User: The target is an ArsR family transcriptional regulator from the Patescibacteria group.

Target sequence: MNKELFSFIRAIGEPKRMLILNHLKKECCVGELWKRLGMAQNLTSHHLRVLKQAKLIKSEKRGLKVVYELNQENINKNLKILEGYLKK

Starting antibody Fv, each chain numbered sequentially: VH: QVQLVQSGGGVVQPGRSLKLSCLASGYDITSHPMNWVKQRPGRGLEWIGRIIGYEGITHYNQDFKDRFTISRDKSKNTLYLQMNSLRPEDTAVYYCARERFMLLRDWGQGTLVTVSS VL: DIQMTQSPSTLSASVGDRVTITCKASENIEDDLSWYQQKPGKAPKLLIYGASNLETGVPSRFSGSGSGTDFTLTISSLQPDDFATYYCGQNYSTSYTFGQGTKVEVK

Predicted complex (target, then binder):
């Protein structure tokens, strides 16, 4: 089993992380993400860390803040592999 | 590694149309926002707009929205700028640029468009 | 739109000089200010992002400072490769805007 695919599947198998990913399709910022999603700040940071470790998102330090964006190349790669397992 | 190679420029008469191309290599063009930037001779930079995400959502500078359209062809890994009803003030070098973390980090070589009678 | 105003428009300097360029935003943009370098016939190149962070591969003689509305690009000891036009740009809003540029030329 591909360990990267496994990590990807576990990361998307959480409703809060899917909300984060859907939000990041449109804008990137950590400062108010937890507020917009109705989540605690520390819980949001946990989910962002899980998403980053699974390579679904990338981050960049910008002064005192961290900005995030989707890792679209890796998402597309894993979706294609997953399609191969689940569809003909 | 990442390259943006532009084409499609030239000299055209006012009122005509022109379609600029920006061929991306080294990455999938849908994986990062792609932008167009205008620079008139001896002038500064002016952002035209961007295309974002797998779905291809577009955002435009108001000054260009009525005459310019951004599109792309995923299968050719190519970004386009369709420019209609061209005016002499559209004479400029046009750049495509790849955005990473909301910053224009990779640029094409620029395409000169000259609108004159 | 957020207007970006650079000064000076042109700056004459010698190799070894300390060069300072300023950029003023028409409203608070926090630290969402970038600096670009452009040489004749070439595309702009990102130098500094987030007001003060050096882009990878940019020499340490370049530095940026400021927040809110007032920002500064400094070249601590000008080199021959640094004669170019410099632009500030803001990415605070979804509509990027740029300063008019500062040309740094040989004295």
């Amino acid at each position: 089993m591909n360990k990267e695919l496994f990590s990807f599947i576990r990361a998307i198998g959480e409703p809060k992380r899917m909300l984060i990913l859907n939000h990041l399709k449109k804008e990137c910022c950590v400062g108010e993400l937890w507020k917009r999603l109705g989540m605690a700040q520390n819980l949001t940071s946990h989910h962002l860390r899980v998403l980053k470790q699974a390579k679904l998102i990338k981050s960049e330090k910008r002064g005192l803040k961290v900005v995030y964006e989707l890792n679209q190349e890796n998402i597309n790669k894993n979706l294609k592999i997953l399609e191969g397992y689940l569809k003909k | 590694q990442v390259q943006l190679v532009q084409s499609g420029g030239g000299v055209v008469q006012p009122g005509r149309s022109l379609k600029l191309s920006c061929l991306a290599s080294g990455y999938d063009i849908t994986s990062h926002p792609m932008n167009w930037v205008k620079q008139r001779p001896g002038r500064g930079l002016e952002w035209i707009g961007r295309i974002i995400g797998y779905e291809g959502i577009t955002h435009y500078n108001q000054d260009f929205k009525d005459r310019f359209t951004i599109s792309r062809d995923k299968s050719k890994n190519t970004l386009y700028l369709q420019m209609n009803s061209l005016r002499p003030e559209d004479t400029a070098v046009y750049y495509c640029a790849r955005e990473r973390f909301m910053l224009l980090r990779d640029w094409g070589q620029g395409t000169l468009v000259t609108v004159s009678s | 739109d957020i207007q970006m105003t650079q000064s000076p428009s042109t700056l004459s300097a010698s190799v070894g000089d300390r060069v300072t360029i300023t950029c003023k935003a028409s409203e608070n943009i926090e630290d969402d200010l970038s600096w670009y370098q452009q040489k004749p016939g070439k595309a702009p190149k990102l130098l500094i992002y987030g007001a003060s962070n050096l882009e990878t591969g940019v020499p340490s003689r370049f530095s940026g400072s400021g927040s809110g509305t007032d920002f500064t690009l400094t070249i601590s000891s000008l080199q021959p490769d640094d004669f170019a036009t410099y632009y500030c740009g803001q990415n605070y809003s979804t509509s990027y805007t740029f300063g008019q540029g500062t040309k740094v030329e040989v004295k």

Reply: All structures and binding effects discussed here are computed, with none measured.

User: If we swap in H:S31I and H:L103A, does the binder hold onto the target any differently?

Reply: Yes, it is predicted to lose hold. In the starting design, heavy-chain H:S31 in CDR-H1 rests against the target's helical Q72 and E73 (target residues carry no prefix), while H:L103 in CDR-H3 grazes E60 and R62. The mutant has no reliable pose to show which replacement matters, and the starting design remains the parent.

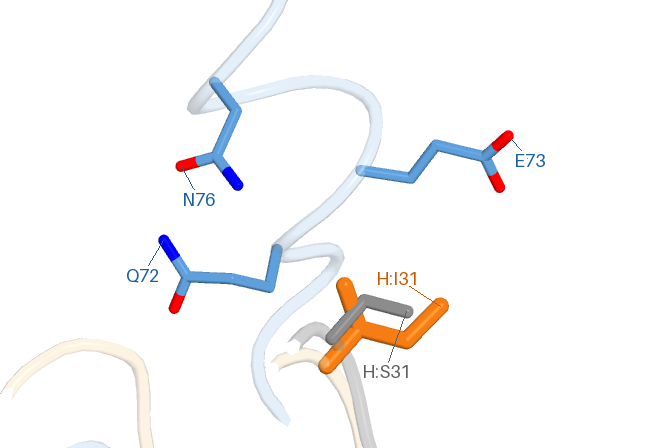
H:S31I beside target Q72, E73 and N76, with the old side chain gray, the new one orange and target residues blue. Each close-up shows one of several predicted models, with close polar atoms joined by dashes; some don't hold up in repeat predictions, and the text doesn't count them.

User: Does H:P33K weaken or strengthen the association?

Reply: It strengthens the predicted association and becomes the parent. The CDR-H1 proline makes no consistent contact, whereas the longer lysine just reaches K26 and C28. The salt bridge from H:E55 to K25 disappears, however, so the contacts do not clearly explain the gain.

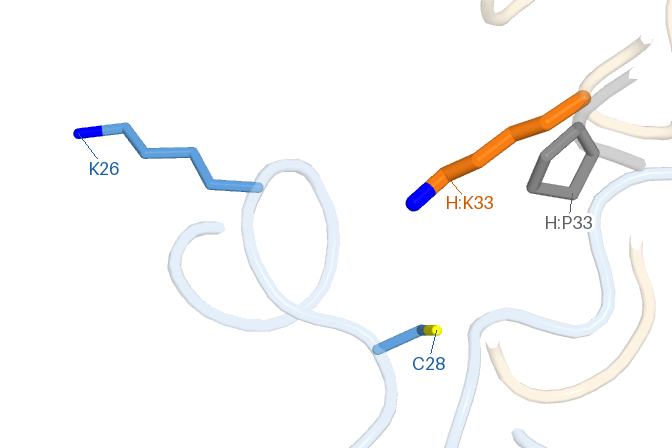
H:P33K with target K26 and C28.

User: Consider H:S31K with H:R100K. Does it raise, lower or preserve binding?

Reply: It lowers predicted binding sharply, so the parent stays. H:S31 lies against E73, and H:R100 in CDR-H3 brushes E69. Lysines might seem suited to these acidic neighbours, but the mutant finds no dependable pose, leaving the cause unclear.

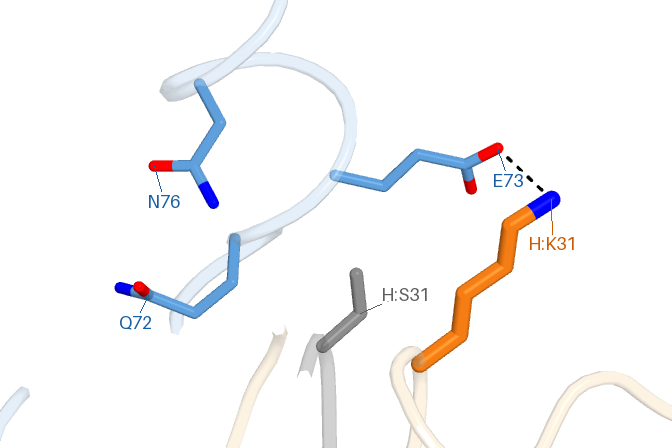
H:S31K with target Q72, E73 and N76.

User: How would you characterise the impact of H:S31Y with H:M102G on the bound state?

Reply: The modelled bound state is stabilised, and both replacements are kept. Where serine touches only E73, tyrosine spreads across Q72, E73 and N76. In CDR-H3, glycine gives up most of the methionine's packing on C28 and C29. Broader coverage of the helix may outweigh that loss, or glycine may ease the loop's fit.

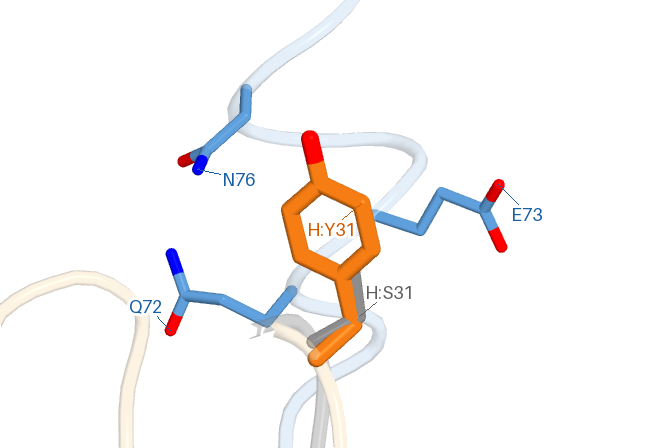
H:S31Y with target Q72, E73 and N76.

User: Do the light-chain replacements L:N53F and L:T94N help or hurt?

Reply: They are predicted to help, giving a new parent. In CDR-L2, L:N53 packs against R62 and hydrogen-bonds to the G63 backbone. Phenylalanine drops that bond but lies against both residues, plausibly because a flat ring suits an arginine and an exposed glycine. Neither residue at L:94 in CDR-L3 makes lasting contact here, while H:Y54 gains packing on N76. The credit cannot be divided.

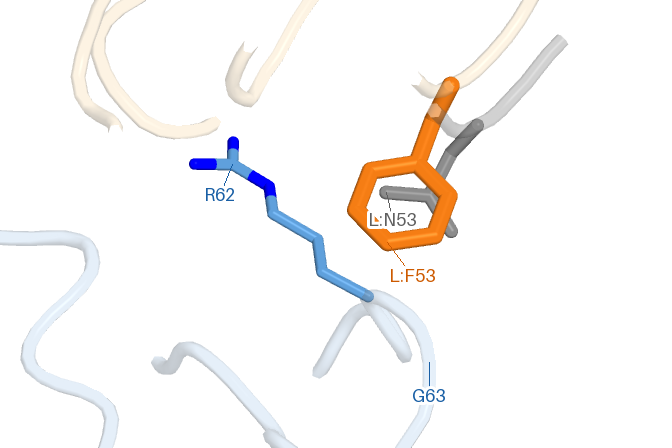
L:N53F with target R62 and G63.

User: With H:Y31D and L:F53Y, does the binder hold on any differently?

Reply: Yes, its predicted grip loosens, and neither is kept. Aspartate hydrogen-bonds to N76, but gives up Q72 and puts a negative charge beside E73. L:Y53 retains the ring's packing and adds a hydrogen bond to the G63 backbone, while H:F101 loses contact with Y68. Charge repulsion and reduced helix coverage are plausible causes.

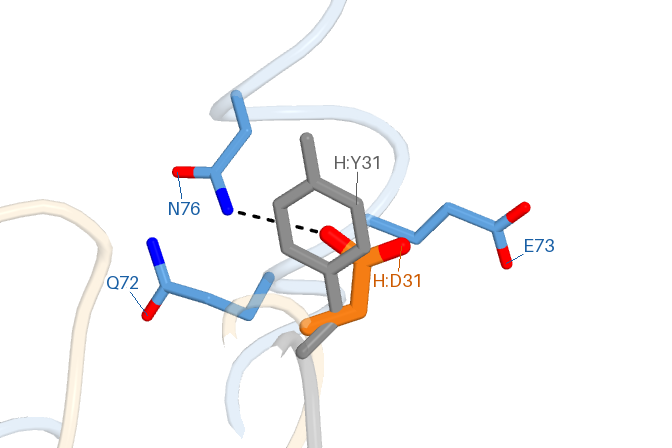
H:Y31D with target Q72, E73 and N76.

User: Does L:E30D with L:N91E weaken or strengthen the association?

Reply: It does neither in the predictions, so the parent stands. These CDR-L1 and CDR-L3 positions make no persistent target contact before or after. Elsewhere, H:K33 gains packing on C28 and H:F101 loses Y68, with little net effect.

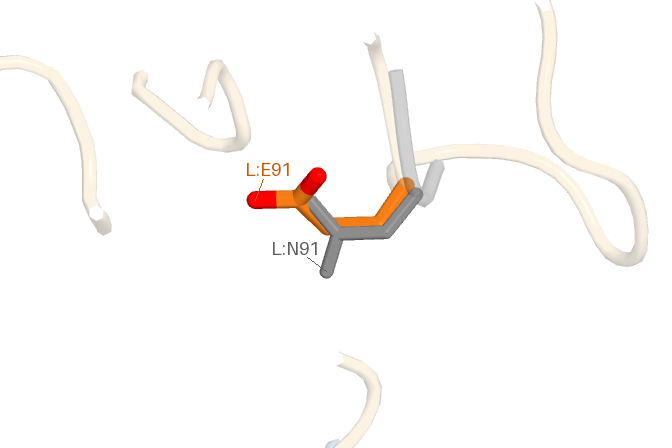
L:N91E, with no target residue close enough to draw.

User: Consider H:F101V with H:L103A. What happens to binding?

Reply: Predicted binding falls steeply, and the pair is dropped. H:F101 in CDR-H3 packs against the strand residues K58, S59, E60, V67, Y68 and E69, and its backbone hydrogen-bonds to R62 and E69. H:L103 only skims R62. Valine is probably too short to cover that surface, but the mutant has no trustworthy pose, and H:L103A has now featured in two losses.

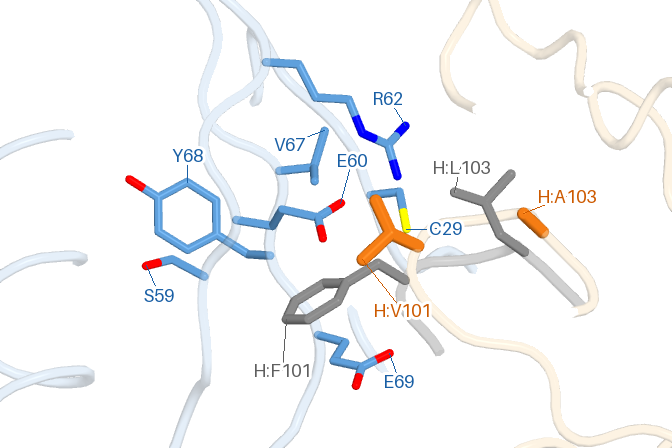
H:F101V and H:L103A laid onto the parent's pose, with target C29, S59, E60, R62 and V67 to E69.

User: How does L:E30D alone affect the bound state?

Reply: The computed bound state is essentially unaltered, as is the choice of parent. Neither acid engages the target consistently, so shortening it probably costs little. H:K33 again picks up C28.

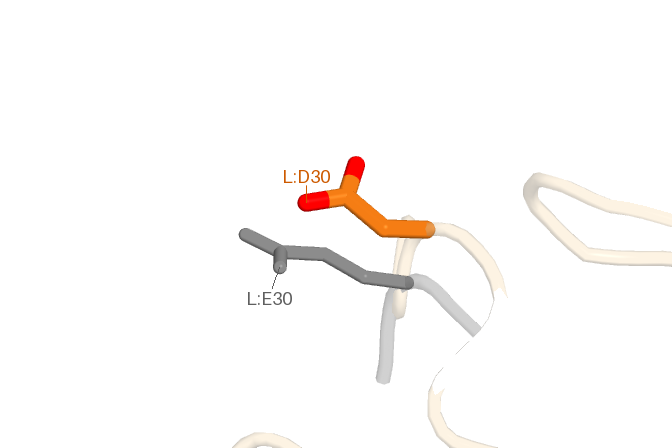
L:E30D, with no target residue near enough to show.

User: Do H:R105D and L:Y49M help or hurt?

Reply: They are predicted to hurt badly and are discarded. H:R105 in CDR-H3 forms a salt bridge with E60, despite the nearby positive R62, and the framework residue L:Y49 packs against R62. No convincing pose emerges for the mutant. Reversing the charge facing E60 is a likely cause, though losing the ring may contribute.

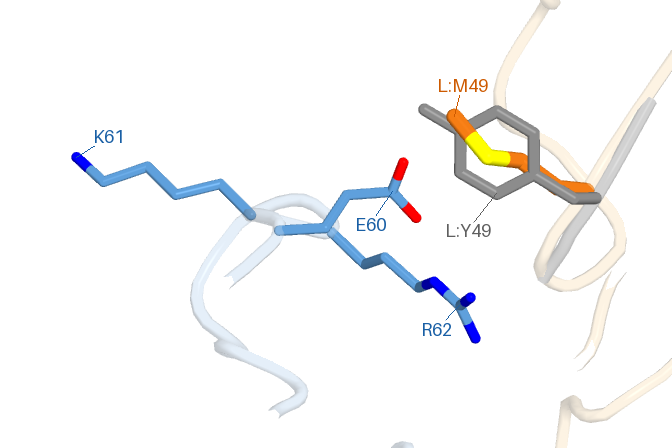
L:Y49M laid onto the parent's pose, with target E60, K61 and R62.

User: If we swap in H:F101Y and H:L103W, does the hold change?

Reply: Yes, the modelled hold is far weaker, so the parent stays. Tyrosine adds a hydroxyl to the ring lying on the strands, and tryptophan adds bulk where leucine scarcely meets R62. Either could crowd the interface, but with no settled pose that is conjecture.

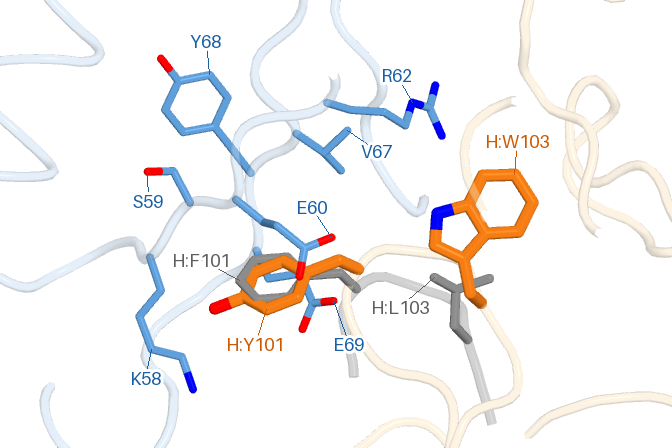
H:F101Y and H:L103W with target K58 to E60, R62 and V67 to E69.

User: Does H:Y54Q with H:E99L weaken or strengthen the association?

Reply: It greatly strengthens the predicted association, and this mutant becomes the parent. In CDR-H2, tyrosine only leans on N76, whereas glutamine hydrogen-bonds to it and packs against Q72. In CDR-H3, leucine packs on C28, which glutamate hardly reaches. An amide facing amides and a hydrophobic group facing cysteine both make chemical sense, though neither is tested alone. H:Y31 lets go of N76, but H:K33 bonds to the L24 backbone, H:I52 meets K26, and H:E55 regains its salt bridge with K25.

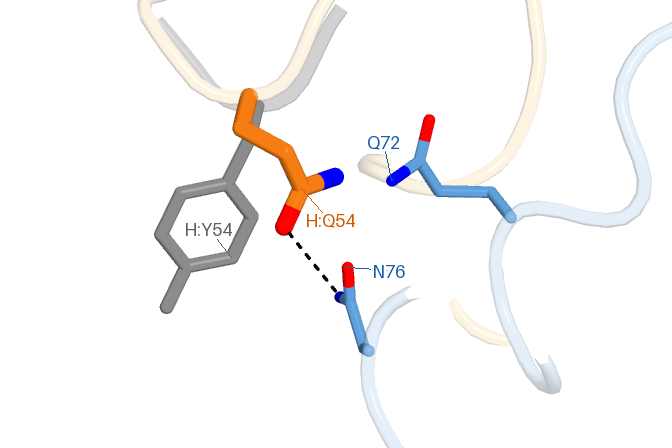
H:Y54Q with target Q72 and N76, the old binder laid onto the new pose.

User: Consider H:K33R. Does it raise, lower or preserve binding?

Reply: It lowers predicted binding greatly, so lysine stays. H:K33 now hydrogen-bonds to the backbones of L24 and E27. Arginine bonds to those of L24 and K25 and merely packs on E27. Contacts appear elsewhere, including a hydrogen bond from H:H32 to E73, but H:R50 loses C28, H:I52 loses K26 and H:Q54 loses Q72. The charge is unchanged, so the bulkier tip probably disturbs a close fit.

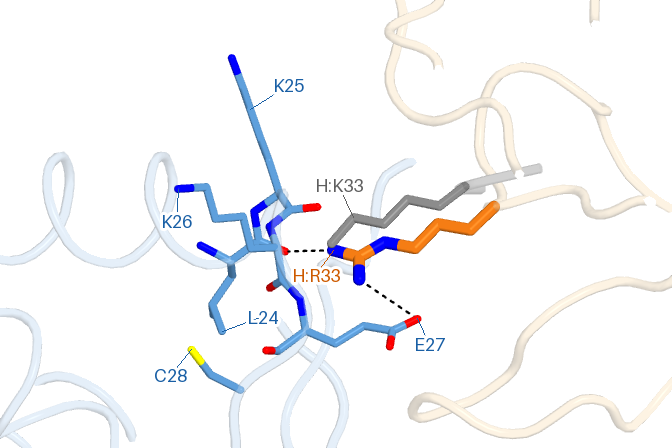
H:K33R with target L24 through C28.

User: What is the impact of H:Y31F with H:G102R on the bound state?

Reply: The modelled bound state is strongly destabilised, and neither is adopted. H:F31 keeps Q72 and E73 and adds N76. H:R102 bonds to the C28 backbone and packs on V30, both of which glycine only grazes. Yet H:K33 loses its bond to E27, H:R50 leaves C28 and H:Q54 leaves Q72. Arginine may displace its neighbours, although the missing hydroxyl could also matter.

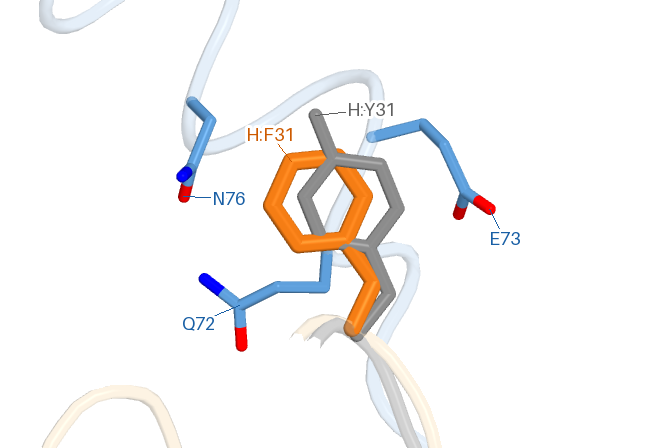
H:Y31F with target Q72, E73 and N76.

User: Do H:F101L and L:N94S help or hurt?

Reply: They hurt considerably in the predictions, leaving the parent in place. Leucine keeps the backbone bonds and most of the strand packing, missing only K58. L:N94 in this parent hydrogen-bonds to E27 and the C28 backbone, while the shorter serine holds neither. The pose shifts: H:Y31 gains N76, but H:K33 loses both backbone bonds and H:R50 loses C28. The damage may therefore lie as much at the E27 loop as on the strands.

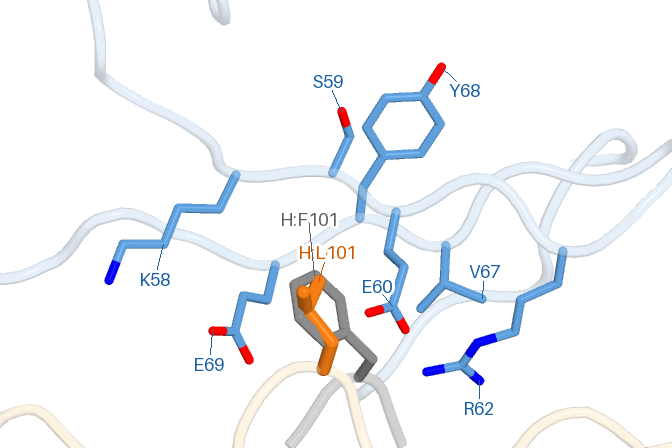
H:F101L with target K58 to E60, R62 and V67 to E69.

User: With H:L99A and L:E30W, does the binder hold on any differently?

Reply: Yes, it is expected to hold far less well, and both are dropped. Alanine loses the leucine's packing on C28, while L:30 just trades a glancing contact with K35 for one with E32. H:Q54 also loses Q72 and N76, and L:Y96 loses its bond to the C28 backbone. This suggests that leucine supports the surrounding contacts, though tryptophan's effect is not isolated.

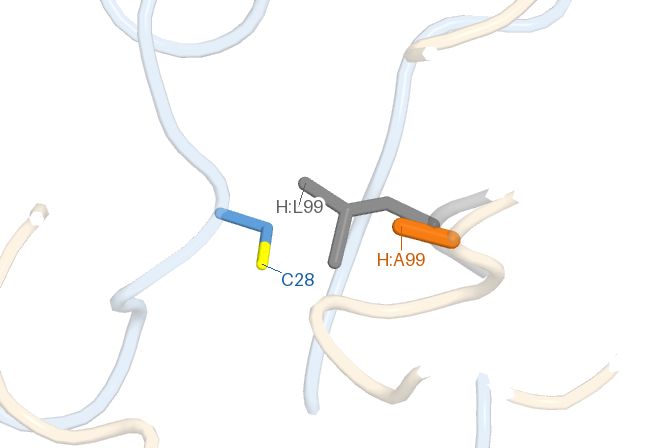
H:L99A with target C28.

User: Which design is best overall, and what does this target want?

Reply: The best is the parent formed by adding H:Y54Q and H:E99L, which also carries H:S31Y, H:P33K, H:M102G, L:N53F and L:T94N. It is predicted to bind far better than the start, with a confidently modelled interface.

Final sequence: VH: QVQLVQSGGGVVQPGRSLKLSCLASGYDITYHKMNWVKQRPGRGLEWIGRIIGQEGITHYNQDFKDRFTISRDKSKNTLYLQMNSLRPEDTAVYYCARLRFGLLRDWGQGTLVTVSS VL: DIQMTQSPSTLSASVGDRVTITCKASENIEDDLSWYQQKPGKAPKLLIYGASFLETGVPSRFSGSGSGTDFTLTISSLQPDDFATYYCGQNYSNSYTFGQGTKVEVK

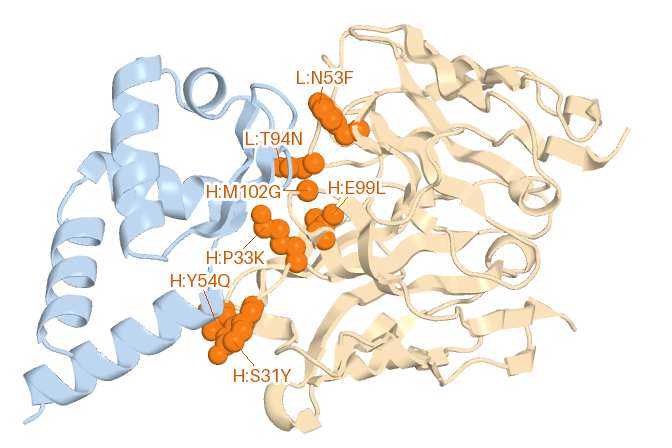
The final complex, with the target pale blue, the binder pale orange and side chains that differ from the start as orange spheres.

The predictions favor covering three areas. On the strands and the R62 loop, they favor phenylalanine at H:101, a positive H:R105 facing E60, and the rings of L:Y49 and L:F53 against R62, with an acidic L:D31 pairing with K65. Along L24 to C28, they favor hydrogen bonds to the target backbone from H:K33, L:N94 and L:Y96, hydrophobic H:L99 on C28, and an acidic H:E55 opposite K25. On the Q72 to N76 helix, they favor tyrosine at H:31 and the amide of H:Q54.

The clearest thing to avoid is arginine at H:33. Evidence from paired replacements also argues against changing H:F101 or H:L103, shrinking H:L99 or L:N94, putting arginine at H:102, and placing acids opposite E60 or E73. Extra contacts at one position are no assurance of better predicted binding, especially when the neighbours lose theirs.